# Designing a minibinder against Alphabaculovirus Se109

The surface of Se109 that this binder covers includes an exposed strand edge, a sheet face bearing aromatic side chains, an acidic patch and a helix near the C terminus. The 91-residue minibinder meets it with three helices, a loop and a short terminal strand. All structures and binding effects described here are computed predictions, not measurements.

Target sequence: MFAFEHKLSGIFVTVYFDTQRFYFDYEDLTILIKYFGGKVCDKRKLQKLSKWKCLNLTKTLRLLRCYTKSYHVKKFIIDSICPVLINFKR

Starting binder: QSAEEIAQQRMEAYQAQREKAGKLLDEADLTDEQRDDLAELRDLFNILAKNGTLTEEQWDRFFEIAFRMKPLFVAVAKKLGDSGQRPAYIV

Folding the sequences together gives this model.
């Protein structure tokens, strides 16, 4: 399990690891999106959460498309989180 | 590297980070409920390390405990990342 701090906000994004795949905590993602003033812009595209309230990378990126002002969160995930996770698998 | 060697390296790296976080958790002033949750989570991780997987019921329990324990794990992550440059690897 990993915890990534978004330095400007002080909000942590938790990432779970099952030895094969990484899963992003849904509640942490939505807290960080709301910090940037993001609001749901397409309720019809919101996917039903799995019972674990966690998302793989693909589903996380789909979630971000359902919110306004999600660019900074996407940038944090792609630029700050993903490189660490890829390097950890090596 | 074979797929088996890569999987073993990942498990070893995960266990090493877990041990560092475990020492900080052992030093924490935990409630009895937090101690019980941590012990069960450690048992589930040991089964995962031995068997390479968990059952669906065991995965259910793993995530239930992990979500409940998340605030404690974030506090540990802050201590591990005192320099502020890297995320902490936890349980």
């Amino acid at each position: 399990m990993f915890a990534f701090e978004h330095k400007l906000s002080g909000i942590f994004v938790t990432v779970y690891f099952d030895t094969q795949r990484f899963y992003f905590d849904y509640e942490d993602l939505t807290i960080l999106i709301k910090y940037f003033g993001g609001k749901v812009c397409d309720k019809r595209k919101l996917q039903k959460l799995s019972k674990w309230k966690c998302l793989n990378l693909t589903k996380t990126l789909r979630l971000l498309r359902c919110y306004t002002k999600s660019y900074h969160v996407k940038k944090f995930i792609i630029d700050s989180i993903c490189p660490v996770l890829i390097n950890f698998k090596r | 590297q074979s797929a088996e060697e890569i999987a073993q390296q990942r498990m070893e790296a995960y266990q090493a980070q877990r041990e560092k976080a475990g020492k900080l958790l052992d030093e924490a002033d935990l409630t009895d409920e937090q101690r019980d949750d941590l012990a069960e989570l450690r048992d589930l991780f040991n089964i995962l390390a031995k068997n390479g997987t968990l059952t669906e019921e065991q995965w259910d329990r793993f995530f239930e405990i992990a979500f409940r324990m998340k605030p404690l794990f974030v506090a540990v992550a802050k201590k591990l990342g005192d320099s502020g440059q890297r995320p902490a690897y936890i349980v």

Each round mutates the reference, meaning the best design so far, and its mutations carry forward only if the variant replaces that reference. Mutations always refer to the binder. They come in groups, so explanations for individual positions are inferences.

## The strand edge and the target helix

Round 1 makes L48N+V74D+I90R. Binder L48 rests on target T19 and V74 on target F12, while I90 forms a backbone hydrogen bond with target M1. The variant underperforms in silico and has no reliable pose. Placing a carboxylate against an aromatic ring may be part of the cost.

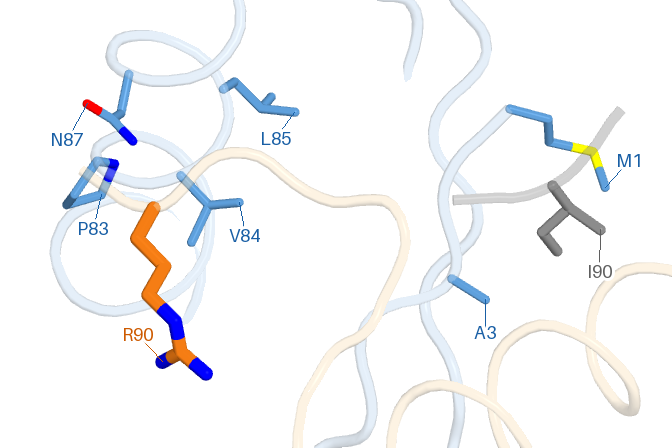
I90R overlaid on the earlier pose near target M1, A3 and V84, with the old side chain gray, the new one orange and target residues blue. The close-ups each come from a single predicted structure, whose polar contacts are dashed; the text counts only contacts that most of the models share.

Round 2 tries A7R+Y14L+L48V. Binder A7 has no steady contact, Y14 lies against target F88, and L48 meets target T19. Computed binding goes up sharply, and this becomes the reference. Binder R7 now reaches target N87, despite the like charge of target R90 nearby. Binder L14 touches both V84 and F88 of the target, while V48 only grazes target T19, which binder W59 picks up. A better fit between helix 1 and the target helix probably contributes.

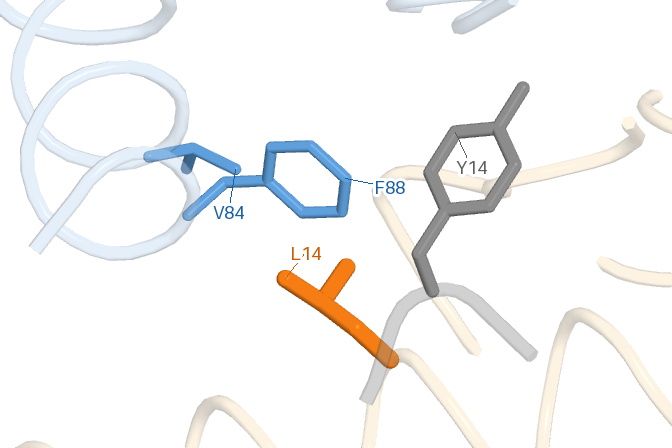
Y14L beside target V84 and F88.

## The sheet face and the binder's tail

Round 3 introduces V48S+W59L+F67D+K78V. On the target, the old residues respectively graze T19, cover D18 and T19, nestle among Y16, K53 and C54, and lean on F12. The calculation strongly disfavors the set and finds no dependable pose. Losing so much nonpolar surface at once is a likely cause.

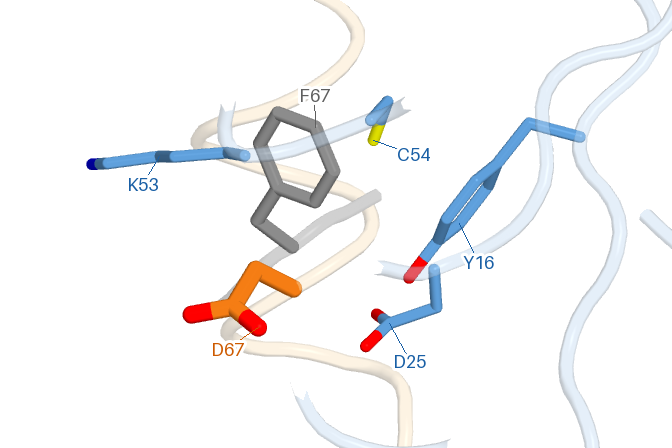
F67D among target Y16, D25, K53 and C54.

In round 4, A66I+F67W+Y89I changes two residues lying on target Y16 and a tyrosine touching target F2 and F88. The variant is expected to be a much weaker binder and cannot be placed with confidence. The replacements are all hydrophobic, which suggests that shape matters too.

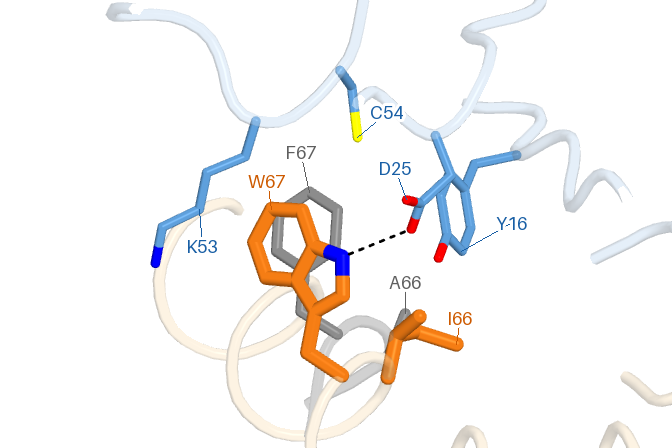
F67W and A66I near target Y16, K53 and C54.

Round 5 combines F67K+K78R+R86S+Y89E. Binder F67 sits at the target Y16 patch, K78 on target F12, and Y89 on target F2 and F88; R86 has no steady partner. Computed binding drops steeply, leaving the pose uncertain. Trading two packed rings for charged groups could be responsible.

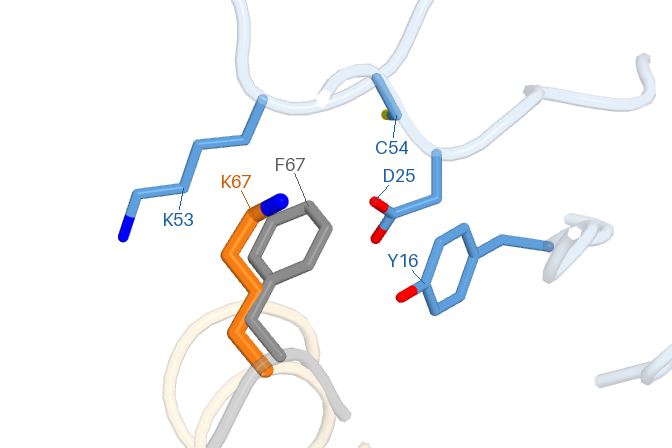
F67K overlaid on the earlier pose near target Y16, D25 and K53.

Round 6 tests W59M+K78R+R86S+A88I. Binder W59 covers target D18 and T19, K78 touches target F12, R86 is free, and A88 pairs its backbone with target A3. The variant underperforms badly in silico. The contacts with target F12 and A3 persist, but binder M59 reaches only D18, and binder K70 leaves target T14. Losing the broad tryptophan ring may outweigh the packing gained elsewhere.

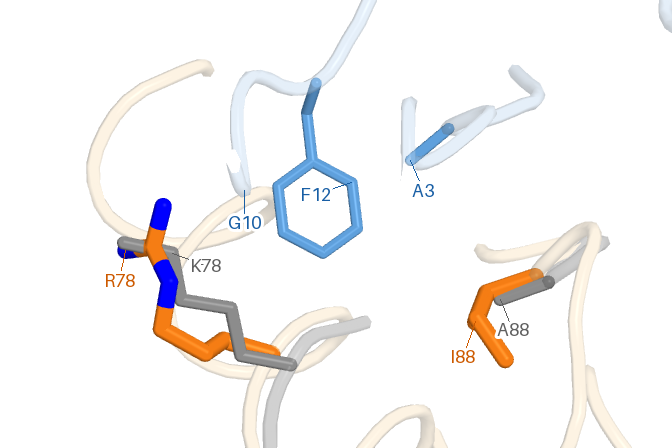
A88I and K78R with target A3, G10 and F12.

Round 7 makes F67Q+R86K+P87M, altering the ring at target Y16, the free arginine, and a proline resting on target F4 and V84. It is predicted to bind far more weakly, and no trustworthy pose emerges. Either lost aromatic packing or a more flexible loop could explain this.

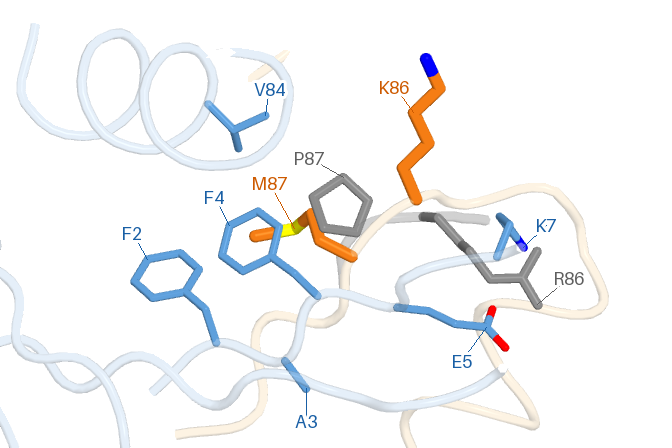
P87M and R86K near target F4, E5 and V84.

Round 8 brings F67L+R86F+A88M. Binder F67 spans target Y16, K53 and C54, R86 lacks a partner, and A88 bonds to the backbone of target A3. The calculation heavily disfavors the result. Binder M88 keeps that bond and F86 finds no partner, but L67 retains only target K53, and W59 slips off target T19. Leucine apparently cannot cover what the flat ring does.

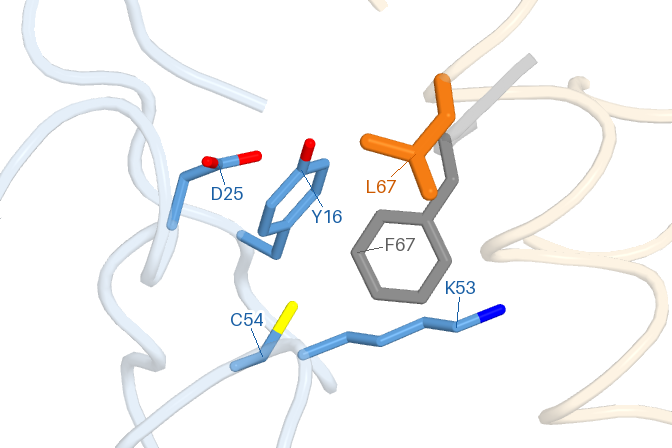
F67L beside target Y16, K53 and C54.

## Helix 1 and the aromatic patches

Round 9 applies R7I+V74A+Y89F+I90L. In order, the old residues meet target N87, F12, the F2 and F88 pair, and the backbone of M1. Computed binding falls a long way, with no credible pose to inspect. Several modest losses, such as alanine's shorter reach toward target F12, may add up.

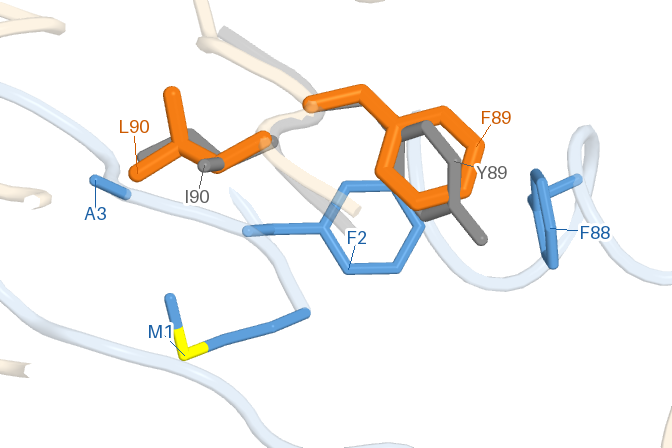
Y89F and I90L near target M1, F2 and F88.

In round 10, R10H+M11F+A66L replaces residues that respectively brush target N87, touch target F88 and lie on target Y16. Computed binding is essentially unchanged, so the reference stays. Each replacement keeps the same partner, suggesting that the extra bulk at binder positions 11 and 66 fits but adds little.

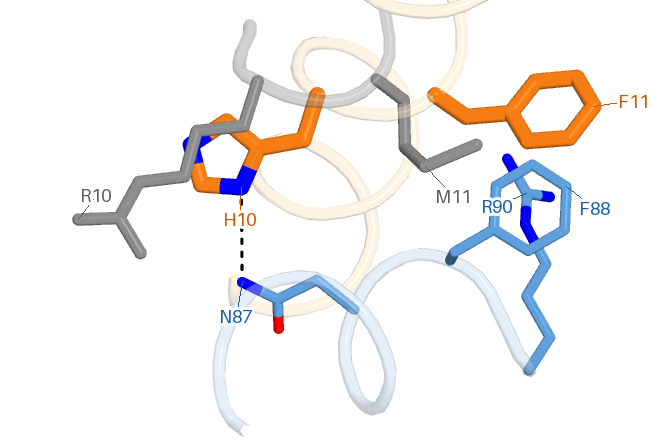
M11F and R10H beside target N87, F88 and R90.

Round 11 tries F63W+P87W+I90L. Binder F63 touches target Y16, D18 and Y23, P87 sits on target F4 and V84, and I90 pairs with target M1. The variant is predicted to bind more weakly. Binder W63 exchanges target D18 for C54, the other two keep their partners, and W59 loses target T19 as other binder residues reach it. These contacts do not clearly explain the decline.

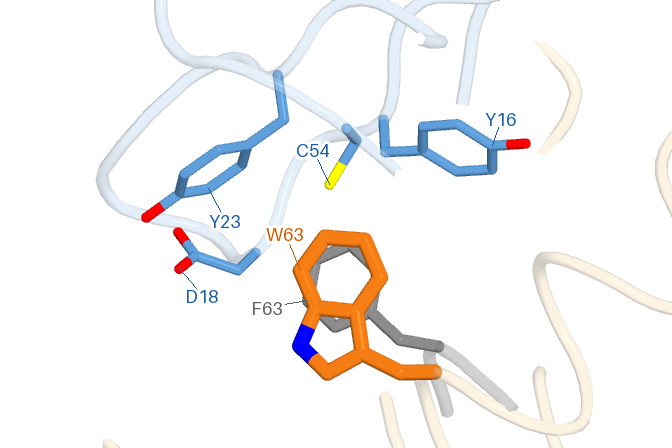
F63W among target Y16, D18, Y23 and C54.

Round 12 introduces R10Q+F45Y+Y89R. Binder R10 skims target N87, F45 has no steady contact, and Y89 lies on target F2 and F88. The variant outperforms in silico and becomes the reference. Binder Q10 hydrogen-bonds to target N87 and touches V84, Y45 bonds to the backbone of target M1, and R89 preserves the tyrosine's packing. The new hydrogen bonds plausibly help, while arginine's long chain and flat end can lie against aromatic rings.

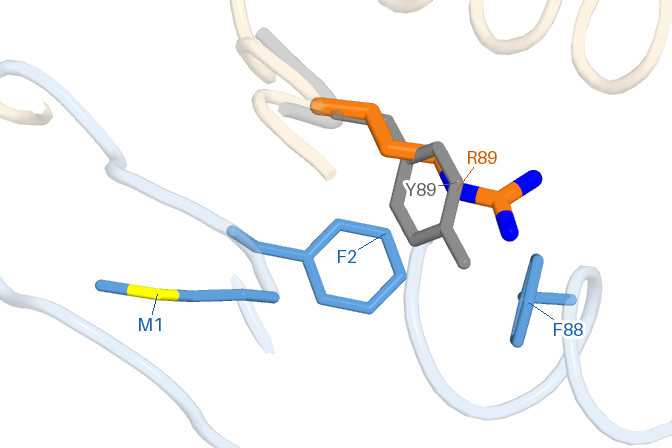
Y89R with target M1, F2 and F88.

## Helix 3 and the acidic patch

Round 13 makes L14R+F62Y+K70D+R86E. Binder L14 contacts target F2 and F88, K70 forms salt bridges with target D25, E27 and D28, and the other two lack steady partners. The calculation strongly disfavors this variant and cannot settle its pose. Aspartate probably repels the acidic patch, and arginine at position 14 may bury a charge.

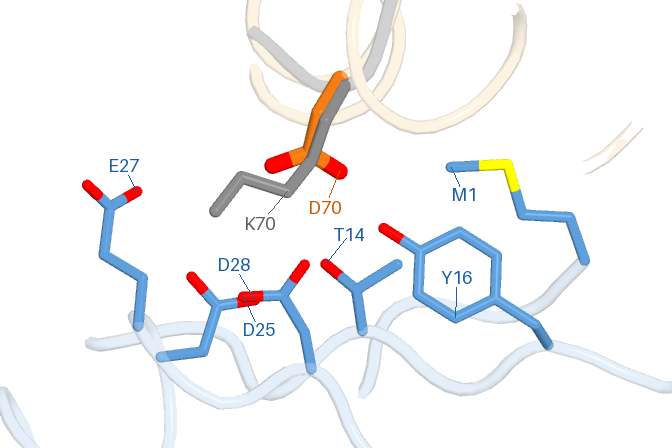
K70D overlaid on the earlier pose near target D25, E27 and D28.

Round 14, K20R+E64D+P71K, changes three helical residues with no lasting target contact. Computed binding holds about level, and the reference is kept. The new side chains find no partners either, which likely explains the indifference.

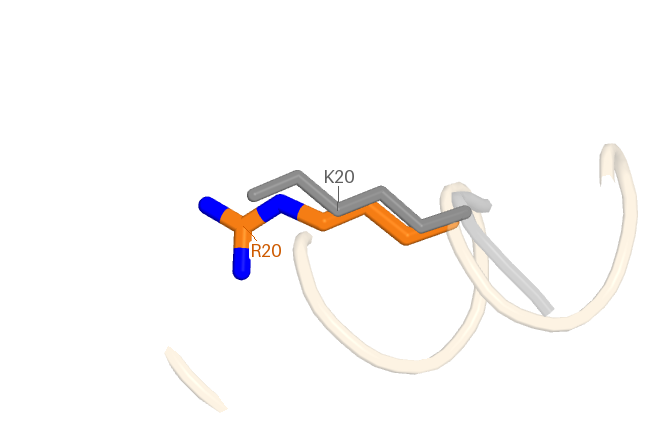
K20R, with no target residue close enough to draw.

Round 15 tests F62V+F63M+R86Y. Of these, only F63 steadily touches the target, at Y16, D18, Y23 and C54. The variant is expected to be a far weaker binder. Its pose shifts: M63 keeps only target Y16, and Y45 loses its bond to target M1, although Y86 gains target P83 and V84. The two phenylalanines may help seat the binder, with F62 acting indirectly.

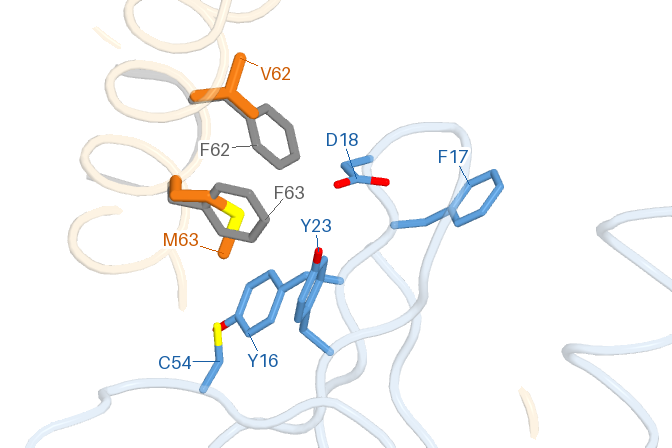
F63M and F62V near target Y16, D18, Y23 and C54.

## The terminal strand and the interface rim

Round 16 combines L80I+R86S+I90L+V91F. Binder L80 and R86 have no steady contacts, while I90 and V91 pair with the backbone of target M1. The calculation favors this variant, making it the reference. Both backbone bonds remain, F91 also lies against target M1, and S86 brushes target K7. The ring's added packing is a plausible contributor, though no variant isolates it. R86S and I90L also appear in disfavored sets, a reminder that a group's outcome need not apply to each member.

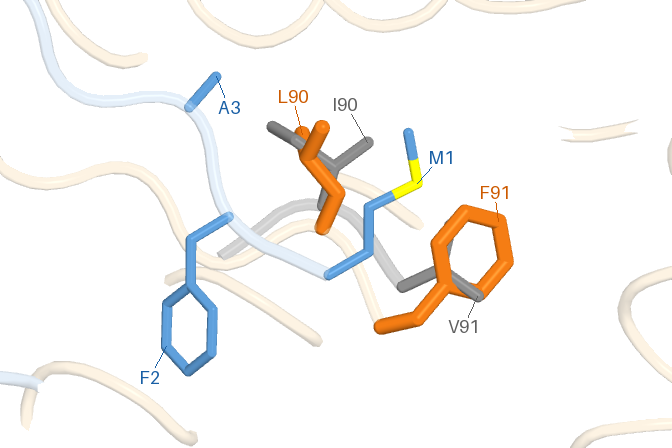
I90L and V91F beside target M1, F2 and A3.

Round 17 applies R7K+F67D+G81D+F91I. Binder R7 by now bonds to the backbone of target N87 and R90, F67 occupies the target Y16 patch, G81 grazes target K7, and F91 covers target M1. Computed binding goes down sharply, with no convincing pose. F67D is a suspect, as in round 3, though lysine may also miss arginine's hydrogen bonds.

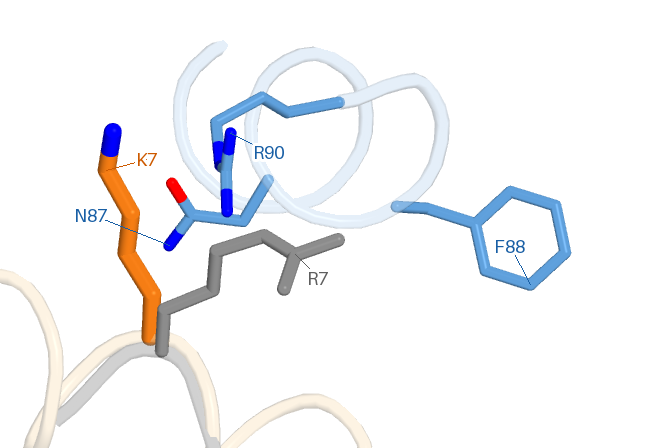
R7K near target N87, F88 and R90.

Round 18 tries W59Y+A77G+G81D. Binder W59 spans target D18 and T19, A77 touches target F12, and G81 skims target K7. The variant is predicted to bind much more weakly. Binder Y59 bonds to the backbone of target D18 but misses T19, G77 scarcely reaches target F12, and D81 has no partner. Binder A88 also loses its bond to target A3, so one new hydrogen bond seemingly cannot repay several loosened contacts.

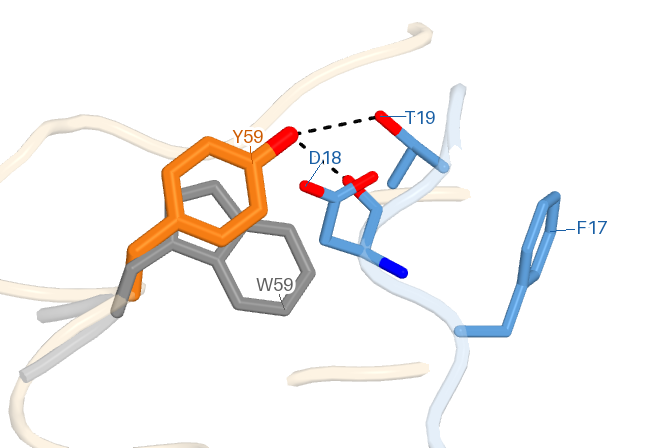
W59Y beside target F17, D18 and T19.

## What the Se109 surface wants

The best design comes from round 16 and is predicted to bind far more tightly than the start. It carries A7R+R10Q+Y14L+F45Y+L48V+L80I+R86S+Y89R+I90L+V91F.

Final binder: QSAEEIRQQQMEALQAQREKAGKLLDEADLTDEQRDDLAELRDLYNIVAKNGTLTEEQWDRFFEIAFRMKPLFVAVAKKIGDSGQSPARLF

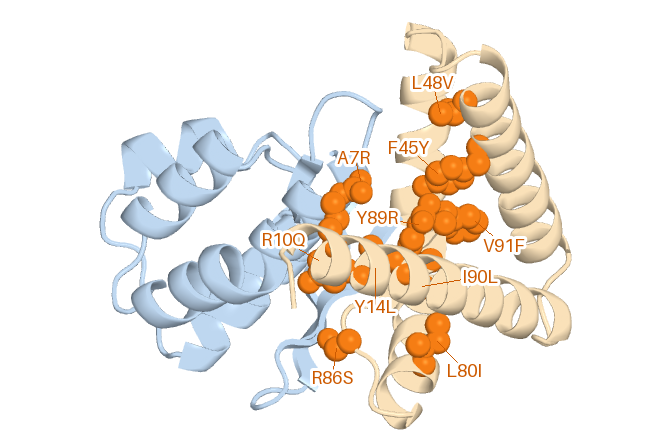
The final complex, with the target pale blue, the binder pale orange and side chains that differ from the start as orange spheres.

Along the target helix, the predictions favor hydrogen-bonding side chains at binder positions 7 and 10 facing target N87, and nonpolar ones at 11 and 14 against target F88. On the sheet and adjoining loops, they favor the binder's aromatic W59, F63 and F67, with V74, A77 and K78 around target F12 and a positive K70 at the acidic patch. At the strand edge, they favor backbone pairing through binder positions 88, 90 and 91, supported by P87, the hydroxyl of Y45, R89 against the target's rings, and F91 on target M1.

The changes to avoid, by these predictions, are acids at binder positions 67, 70 and 74, smaller side chains at 59 and 63, and the loss of F67. Every variant replacing that phenylalanine is strongly disfavored, although each carries other mutations as well.